# Nanobody variants against a Subtercola 2-phosphosulfolactate phosphatase

This site on 2-phosphosulfolactate phosphatase from Subtercola poses a problem of mixed chemistry. Its helices place leucine and valine beside charged side chains, and the adjoining loops present glycine backbone, aspartates and an arginine. A binder has to cover nonpolar surface while accommodating the polar groups around it. All structures and binding outcomes described here come from computation, not measurement.

Target sequence: MITPAPLAAQTNYQVRFGRGIDALQSVGAYADVVIWVDALPEPSGTDDLHEATGRRSANRGHDSHAHGWSELVGVPIIHADLTNRSAAAKWMLEKQVEAGDRVSVAVVAASDGVEDTLAAGSVIDALAALGIDFSSPEAAVVCASFTALKRAVGHLFSASIAGRALIAAHGEAGAQIVSDASGIDSQNSVVA

Starting nanobody sequence: EVQLVESGGGVVQPGGSLRLSCAASGFTIDGEFMYWYRQAAGIERELIAHIVEGDYTVYVDSVKGRFTISRDNSENTMYLQMNSLRAEDTGLYYCARSDIKSSDLALRGEGIDHWGQGTLVTVSS

The two are predicted to dock like this:
């Protein structure tokens, strides 16, 4: 017996969107690939600050953590944000060519935060630029928020609740983390 | 009226090179999703390379590293540089444009609104 997918899974669309870890199962498990978007590290864990400067997404995107989620959800999970969004989109297009057929993707923002919303929108925007653009309404709205606010991303990251928390906790080191995270396409690789 | 005219096909020995041209008229190629397909005898037409927004290029594994797609917006012409040619590269080569800009439909030759007439490439000793 095949149970119909829930509406939240957005299975009629190629590009889908969800928020938070619960969306890995409700949206992610129904797609061919998940792109997990976690744009800023948490401000807690002062011992991690010296390492965080070079490892912006390490707290949530660590390879061992990503491998565990992939096996739990049953589909590949890659990590993306503003800095590698075009690399993630290129990776997706190459997977679609390798498969010889449509490959569906769930873009999942780690939180409701401004930084994760804009970063997820930027990934969806990069996918659309490569012709991976059959987006659910949920994905389309998030993409539109990025394209409308793209020129203000640096300010919006530093003024976000998460950005302000990092700066309050770590001063200049926190501000540097926020600045690095807002660099659109500053990196050219994806983390699986 | 939209037209795509391929040229540059011919007979070449294995290991040789050819450059195919696709001259476009009736539209501007800059920013368009454009493709090269090939068709060997008795086989369905297959996508081999495409160029999309930002001039990003993608190739199927059988031609990756040997073929290069490019375009010259000032001449409104797309190219396919083919190096290290093999006998299995023999076939009729088509350029194509898609106004739908859907990368998954192009995998099946769908969503193509205009095709060229094709240019024949024969790789034989």
């Amino acid at each position: 017996m095949i149970t119909p997918a829930p509406l939240a899974a957005q299975t009629n669309y190629q590009v889908r969107f969800g928020r938070g870890i619960d969306a890995l199962q409700s949206v992610g498990a129904y797609a061919d690939v998940v792109i997990w978007v976690d744009a800023l590290p948490e401000p807690s864990g002062t011992d991690d600050l010296h390492e965080a400067t070079g490892r912006r997404s390490a707290n949530r995107g660590h390879d061992s953590h990503a491998h565990g989620w992939s096996e739990l959800v049953g589909v590949p999970i890659i990590h993306a944000d503003l800095t590698n969004r075009s690399a993630a989109a290129k990776w997706m297009l190459e997977k679609q060519v390798e498969a010889g057929d449509r490959v569906s993707v769930a873009v999942v923002a780690a939180s409701d935060g401004v930084e994760d919303t804009l970063a997820a929108g930027s990934v969806i925007d990069a996918l659309a630029a490569l012709g991976i653009d059959f987006s659910s309404p949920e994905a389309a709205v998030v993409c539109a928020s990025f394209t409308a606010l793209k020129r203000a991303v640096g300010h919006l990251f530093s003024a976000s609740i998460a950005g302000r928390a990092l700066i309050a906790a770590h001063g200049e080191a926190g501000a540097q983390i926020v600045s690095d995270a807002s660099g659109i396409d500053s990196q050219n690789s994806v983390v699986a | 009226e939209v037209q795509l005219v391929e040229s540059g096909g011919g007979v070449v020995q294995p290991g040789g090179s050819l450059r195919l041209s696709c001259a476009a008229s009736g539209f501007t190629i800059d920013g368009e999703f454009m493709y090269w397909y090939r068709q060997a005898a008795g086989i369905e037409r297959e996508l081999i390379a495409h160029i999309v927004e930002g001039d990003y290029t993608v190739y199927v594994d059988s031609v990756k590293g040997r073929f290069t797609i490019s375009r010259d917006n000032s001449e409104n012409t797309m190219y396919l540089q083919m190096n290290s040619l093999r006998a299995e590269d023999t076939g009729l080569y088509y350029c194509a444009r898609s106004d739908i800009k859907s990368s998954d439909l192009a995998l099946r030759g769908e969503g193509i609104d205009h095709w060229g007439q094709g240019t024949l490439v024969t790789v034989s000793s």

Numbering is sequential along each chain and follows no antibody scheme. Each mutation is made in the binder, on the best design so far, and is judged against that design. It is carried forward only where stated.

## 1. V58W

Tryptophan replaces V58, a CDR2 residue that rests on L93 and V97 of a target helix. The variant ranks worse. It cannot be placed reliably on the target, possibly because the indole is too large for the space that valine fills.

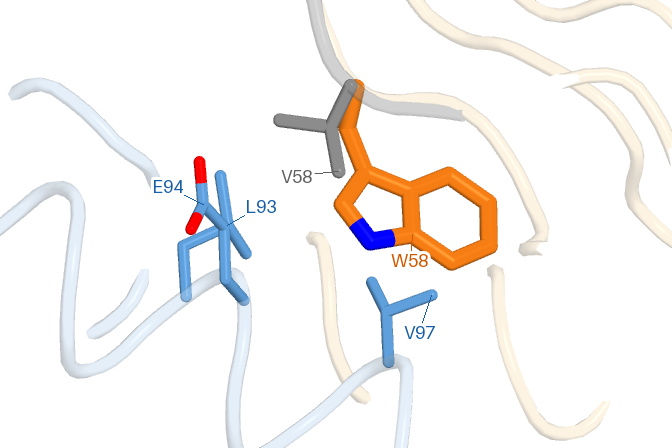
V58W is overlaid on the earlier design's pose, with the old side chain in gray, the new one in orange and target L93, E94 and V97 in blue. Only one of the repeated predictions is pictured each time, with dashes for its possible hydrogen bonds; the text counts only contacts that most of the models share.

## 2. S102R

In CDR3, S102 only grazes target G131 and is mutated to arginine. The result is a large predicted gain, and this becomes the best design so far. The arginine lies against target F134, while binder H50 shifts from target L93 to V97. A long side chain reaching the aromatic ring may supply the benefit, although it also comes near the like charge of the target's own R102, so the contacts explain the gain only partly.

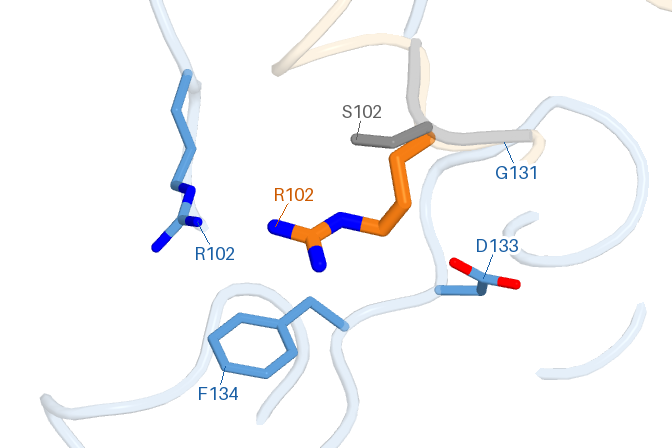
S102R is shown with target R102, G131, D133 and F134.

## 3. V58M

Binder V58, now touching target L93, E94 and V97, becomes methionine. This variant is inferior by the score. Methionine meets the same residues, and binder H50 moves from target V97 back to L93. The longer, more flexible chain may fit the helix less snugly than compact valine.

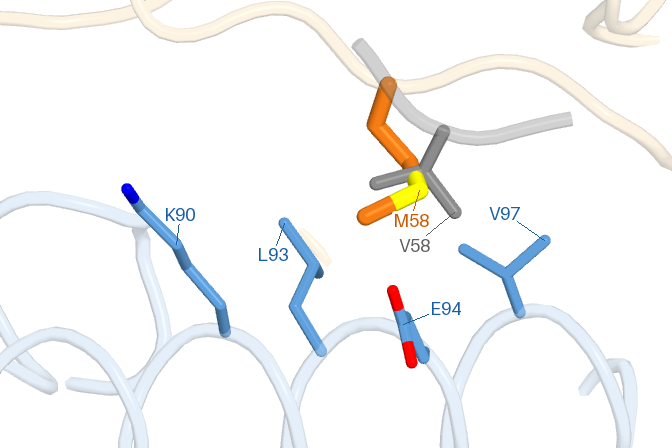
V58M is shown with target K90, L93, E94 and V97.

## 4. K101F

Phenylalanine takes the place of K101, a CDR3 residue in marginal contact with target G131 and D133. The mutation is predicted to be severely damaging, and no dependable binding pose emerges. The lysine's sparse contacts do not explain this, though its charge may complement target D133 or help the loop keep its shape.

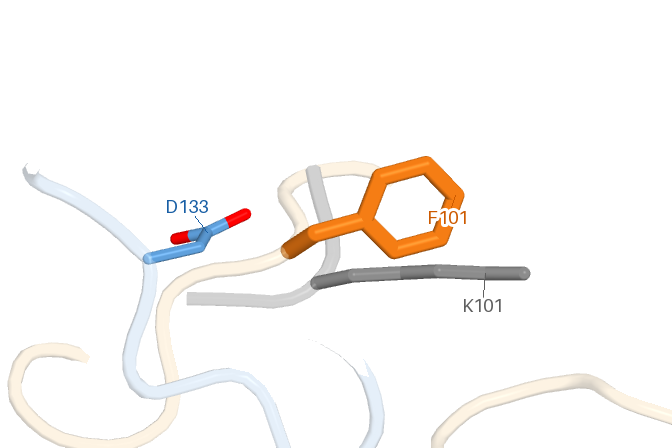
K101F appears beside target D133.

## 5. D104W

D104 in CDR3, which lies against target R102 and forms a salt bridge with it, becomes tryptophan. The variant ranks far lower. The indole contacts target Q96 and R102, and binder H50 trades target V97 for L93. Binder R102 leaves the like charge and pairs with target D133. These new interactions apparently cannot make up for the aspartate's salt bridge.

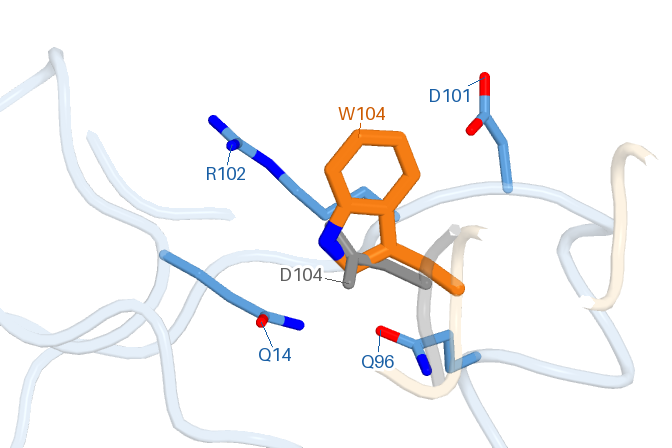
D104W is shown with target Q14, Q96, D101 and R102.

## 6. D104F

The same aspartate, the partner of target R102, is changed to phenylalanine. A predicted loss follows. The ring touches target Q14, Q96 and R102, binder R102 again pairs with target D133, and binder H50 loses target V97. Both aromatic variants suggest that a complementary charge matters more here than added contact surface.

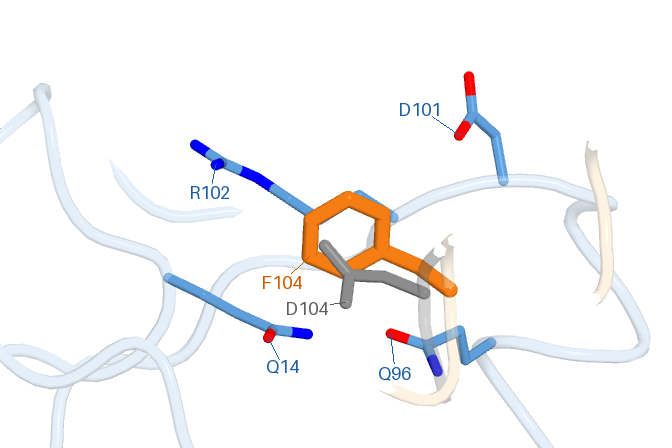
D104F is shown with target Q14, Q96, D101 and R102.

## 7. V58H

Histidine is substituted for binder V58, which sits on target L93, E94 and V97. The variant ranks far worse, and its position on the target is uncertain. A polar ring is probably a poor match for the leucine and valine on this helix face.

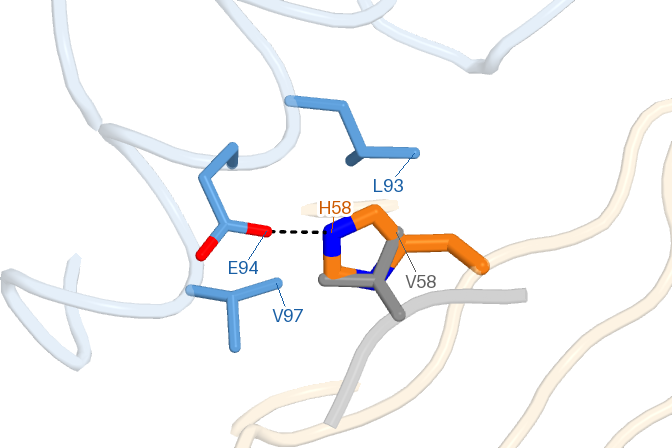
V58H appears with target L93, E94 and V97.

## 8. R102D

Binder R102, which contacts target F134 and lies near target R102, becomes aspartate. The charge reversal brings a large predicted loss and leaves no reliable pose. Although an acid might seem suited to the nearby target arginine, this short side chain probably gives up the F134 contact and may repel target D133.

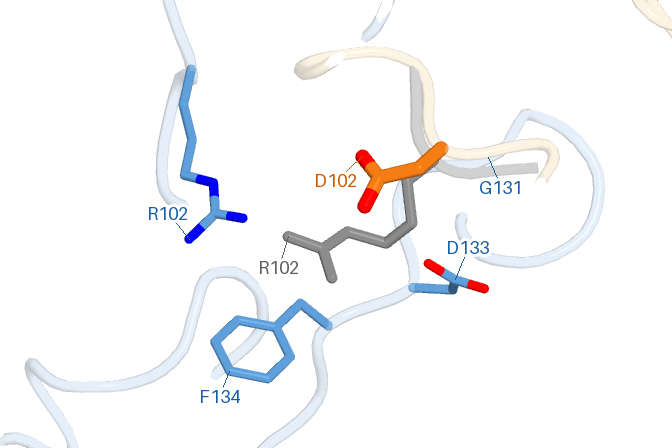
Binder R102D is shown with target R102, G131, D133 and F134.

## 9. F33W

In CDR1, F33 covers target L130 and G131 and is enlarged to tryptophan. The variant ranks lower. The indole keeps those contacts and adds target A129, but binder H50, E53 and R102 lose their contacts with target V97, A129 and F134, respectively. The larger ring seems to gain surface at its neighbors' expense.

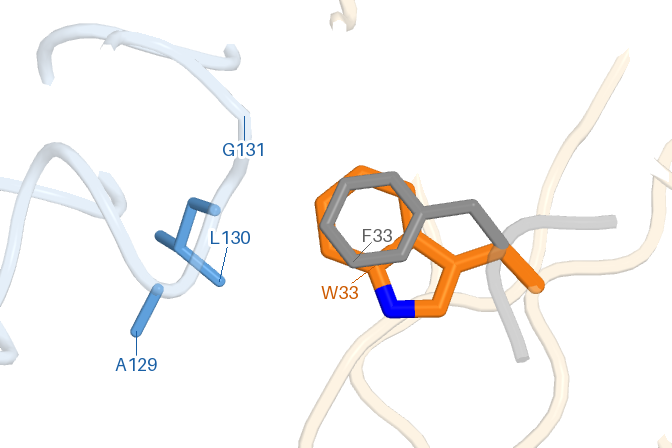
F33W is shown with target A129, L130 and G131.

## 10. L107N

Asparagine replaces L107, which lies in CDR3 against target Q96, G100 and D101. This variant is far inferior by the score and has no well-defined placement. Because the two side chains are similar in size, the loss probably reflects a need for leucine's nonpolar surface.

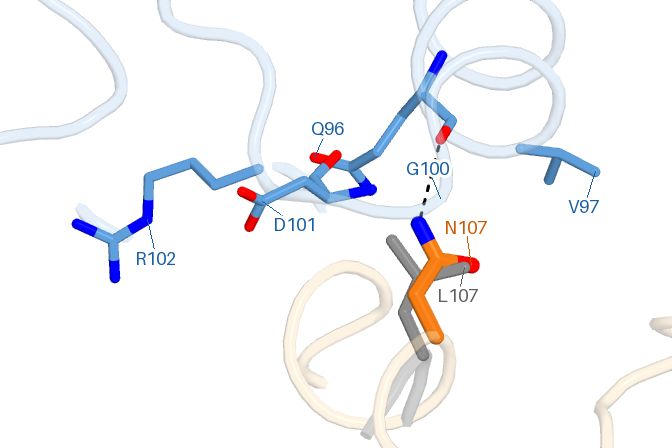
L107N appears with target Q96, V97, G100, D101 and R102.

## 11. F33Q

Binder F33, resting on target L130 and G131, becomes glutamine. The mutation is predicted to be tolerated, ranking about the same, but is not carried forward. Glutamine only brushes target A129, L130 and G131, and binder H50 moves from target V97 to L93. The phenyl ring's packing therefore appears dispensable.

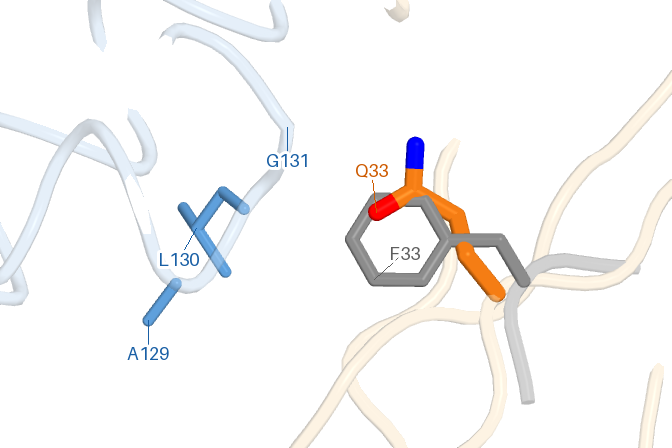
F33Q is shown with target A129, L130 and G131.

## 12. R108G

R108 in CDR3 forms a salt bridge with target D101 and is mutated to glycine. The variant ranks worse. Glycine makes no persistent contact with the target. The missing charge pair is the likely cause, perhaps together with greater loop flexibility.

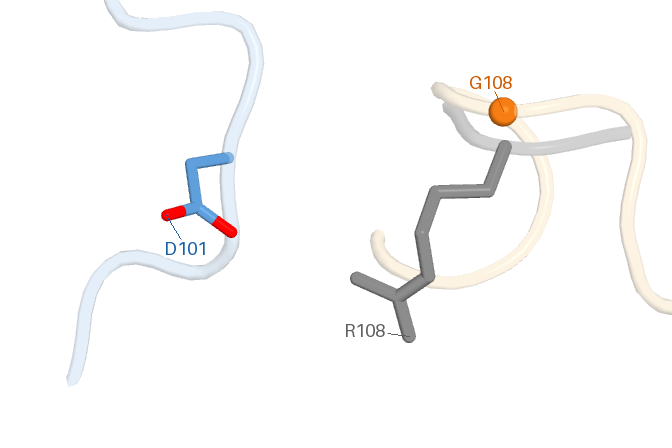
R108G appears beside target D101.

## 13. R102N

Asparagine is substituted for binder R102, the neighbor of target F134 and R102. The mutation is predicted to be strongly damaging, and the complex cannot be modelled with confidence. Since a neutral residue also fares badly, an acidic charge need not be the whole problem with aspartate. Arginine's reach, its positive charge or both probably matter.

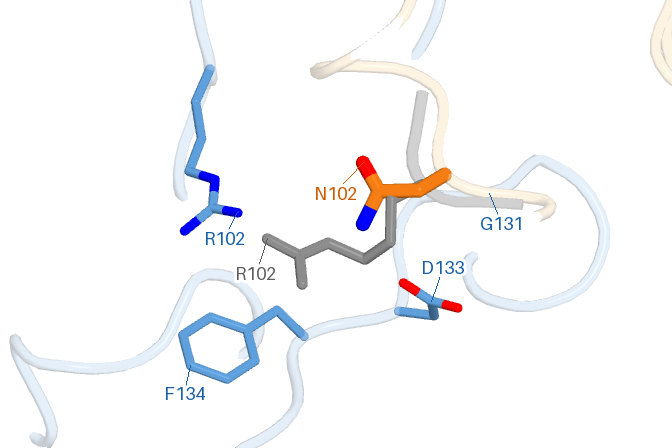
Binder R102N is shown with target R102, G131, D133 and F134.

## 14. S103W

Tryptophan replaces S103 in CDR3. The serine sits against target G131 and hydrogen-bonds to target Q96 and the backbone of L130 and G131, while its own backbone also bonds to that of G131. The variant ranks far lower, with no trustworthy pose. An indole probably cannot fit into this close polar network, and it lacks the hydroxyl.

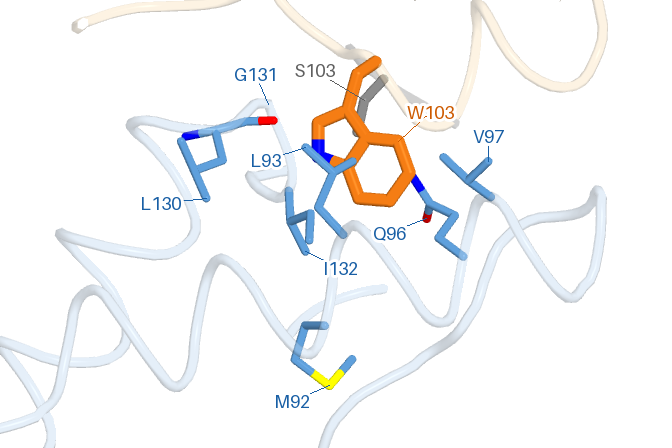
S103W is overlaid on the earlier design's pose, among target residues including L93, Q96, L130 and G131.

## 15. L107Y

Binder L107, in contact with target Q96, G100 and D101, becomes tyrosine. The outcome is a large predicted loss, and the binding geometry is unresolved. Taken with the asparagine variant, this suggests a preference for a medium-sized aliphatic side chain over a polar amide or a long, rigid phenol.

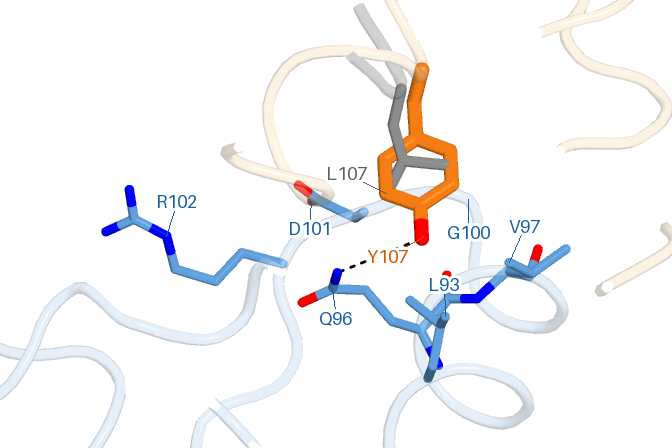
L107Y appears among target residues including Q96, V97, G100 and D101.

## 16. Y56V

Y56 in CDR2 lies on target K90 and L93 and hydrogen-bonds to target E94. Its mutation to valine is predicted to be advantageous, and the variant becomes the best design so far. Valine keeps target K90 and picks up L130, giving up L93 and the hydrogen bond. A compact nonpolar group may sit more comfortably here, and the bond to E94 may be worth little in competition with water.

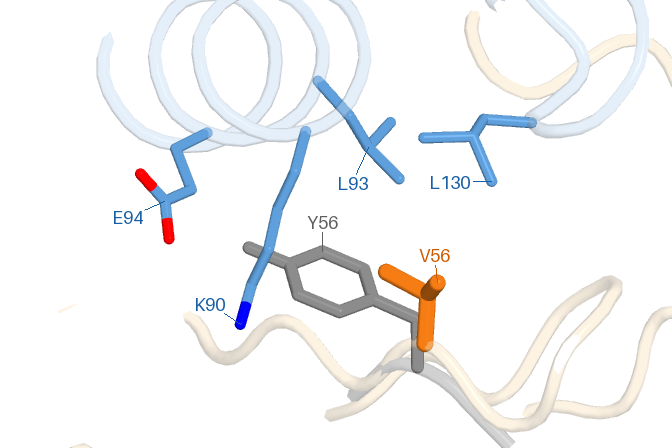
Y56V is shown with target K90, L93, E94 and L130.

## 17. S103T

Threonine replaces binder S103, the hydrogen-bond partner of target Q96 and the L130 and G131 backbone. The variant ranks higher and is carried forward. Threonine retains the bonds to Q96 and G131, though not L130, and adds packing against target L93. Binder H50 loses target V97, and binder L107 loses target G100. The added methyl group probably gains nonpolar contact while the hydroxyl preserves most of the polar network.

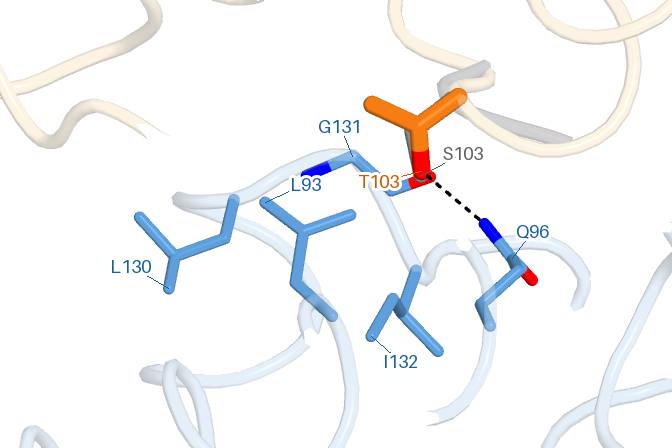
S103T is shown with target L93, Q96, L130, G131 and I132.

## 18. V58E

Binder V58, still against target L93, E94 and V97, becomes glutamate. The variant is far inferior by the score and yields no convincing pose. A carboxylate here would probably be partly buried against nonpolar side chains and repelled by target E94.

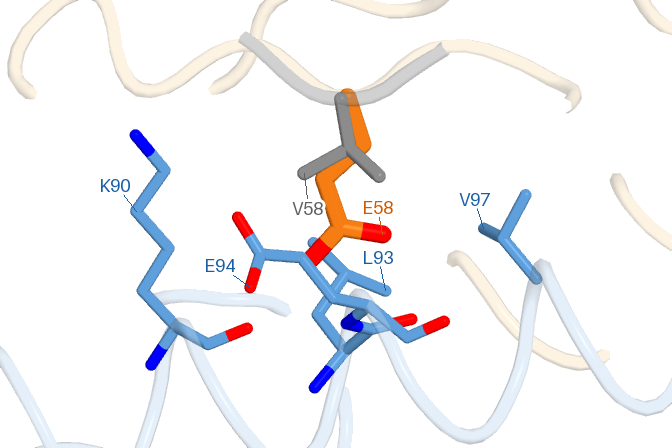
V58E is overlaid on the earlier design's pose, with target K90, L93, E94 and V97.

## The final design and the target's preferences

The best design overall carries Y56V, S102R and S103T. It ranks far better than the start, and its interface is predicted with confidence.

Final sequence: EVQLVESGGGVVQPGGSLRLSCAASGFTIDGEFMYWYRQAAGIERELIAHIVEGDVTVYVDSVKGRFTISRDNSENTMYLQMNSLRAEDTGLYYCARSDIKRTDLALRGEGIDHWGQGTLVTVSS

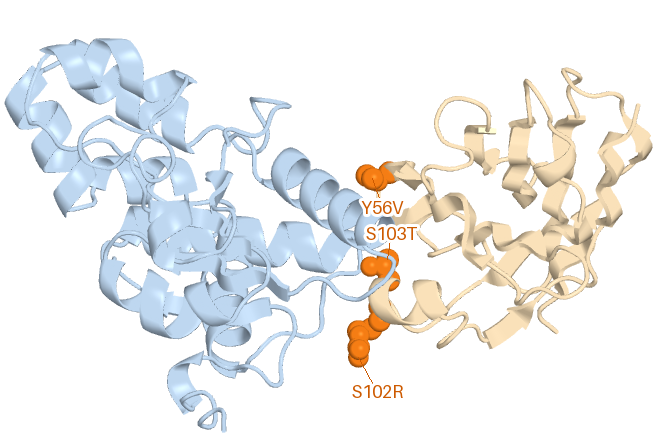
The whole final complex is shown with the target in pale blue, the binder in pale orange and the side chains that differ from the start as orange spheres.

The predictions favor a CDR3 that matches the target's loops in both size and charge. Binder position 102 does best with arginine reaching target F134, and position 103 with threonine, which bonds to target Q96 and G131 while touching L93. Binder D104 and R108 supply opposite charges for target R102 and D101, respectively. Leucine is preferred at binder position 107, and lysine over phenylalanine at 101, despite its scant contacts.

Against the target's helices, the predictions favor compact nonpolar side chains, with valine at binder positions 56 and 58. Binder V52, E53 and framework V60 also contact these helices but are not varied. Position 33 accepts either phenylalanine or glutamine.

In the binder, the predictions argue against larger or polar residues at 58, short polar residues at 102, aromatic rings at 101, 103, 104 and 107, asparagine at 107, tryptophan at 33 and removal of either salt bridge. Overall, they favor close fit and paired charges over added bulk.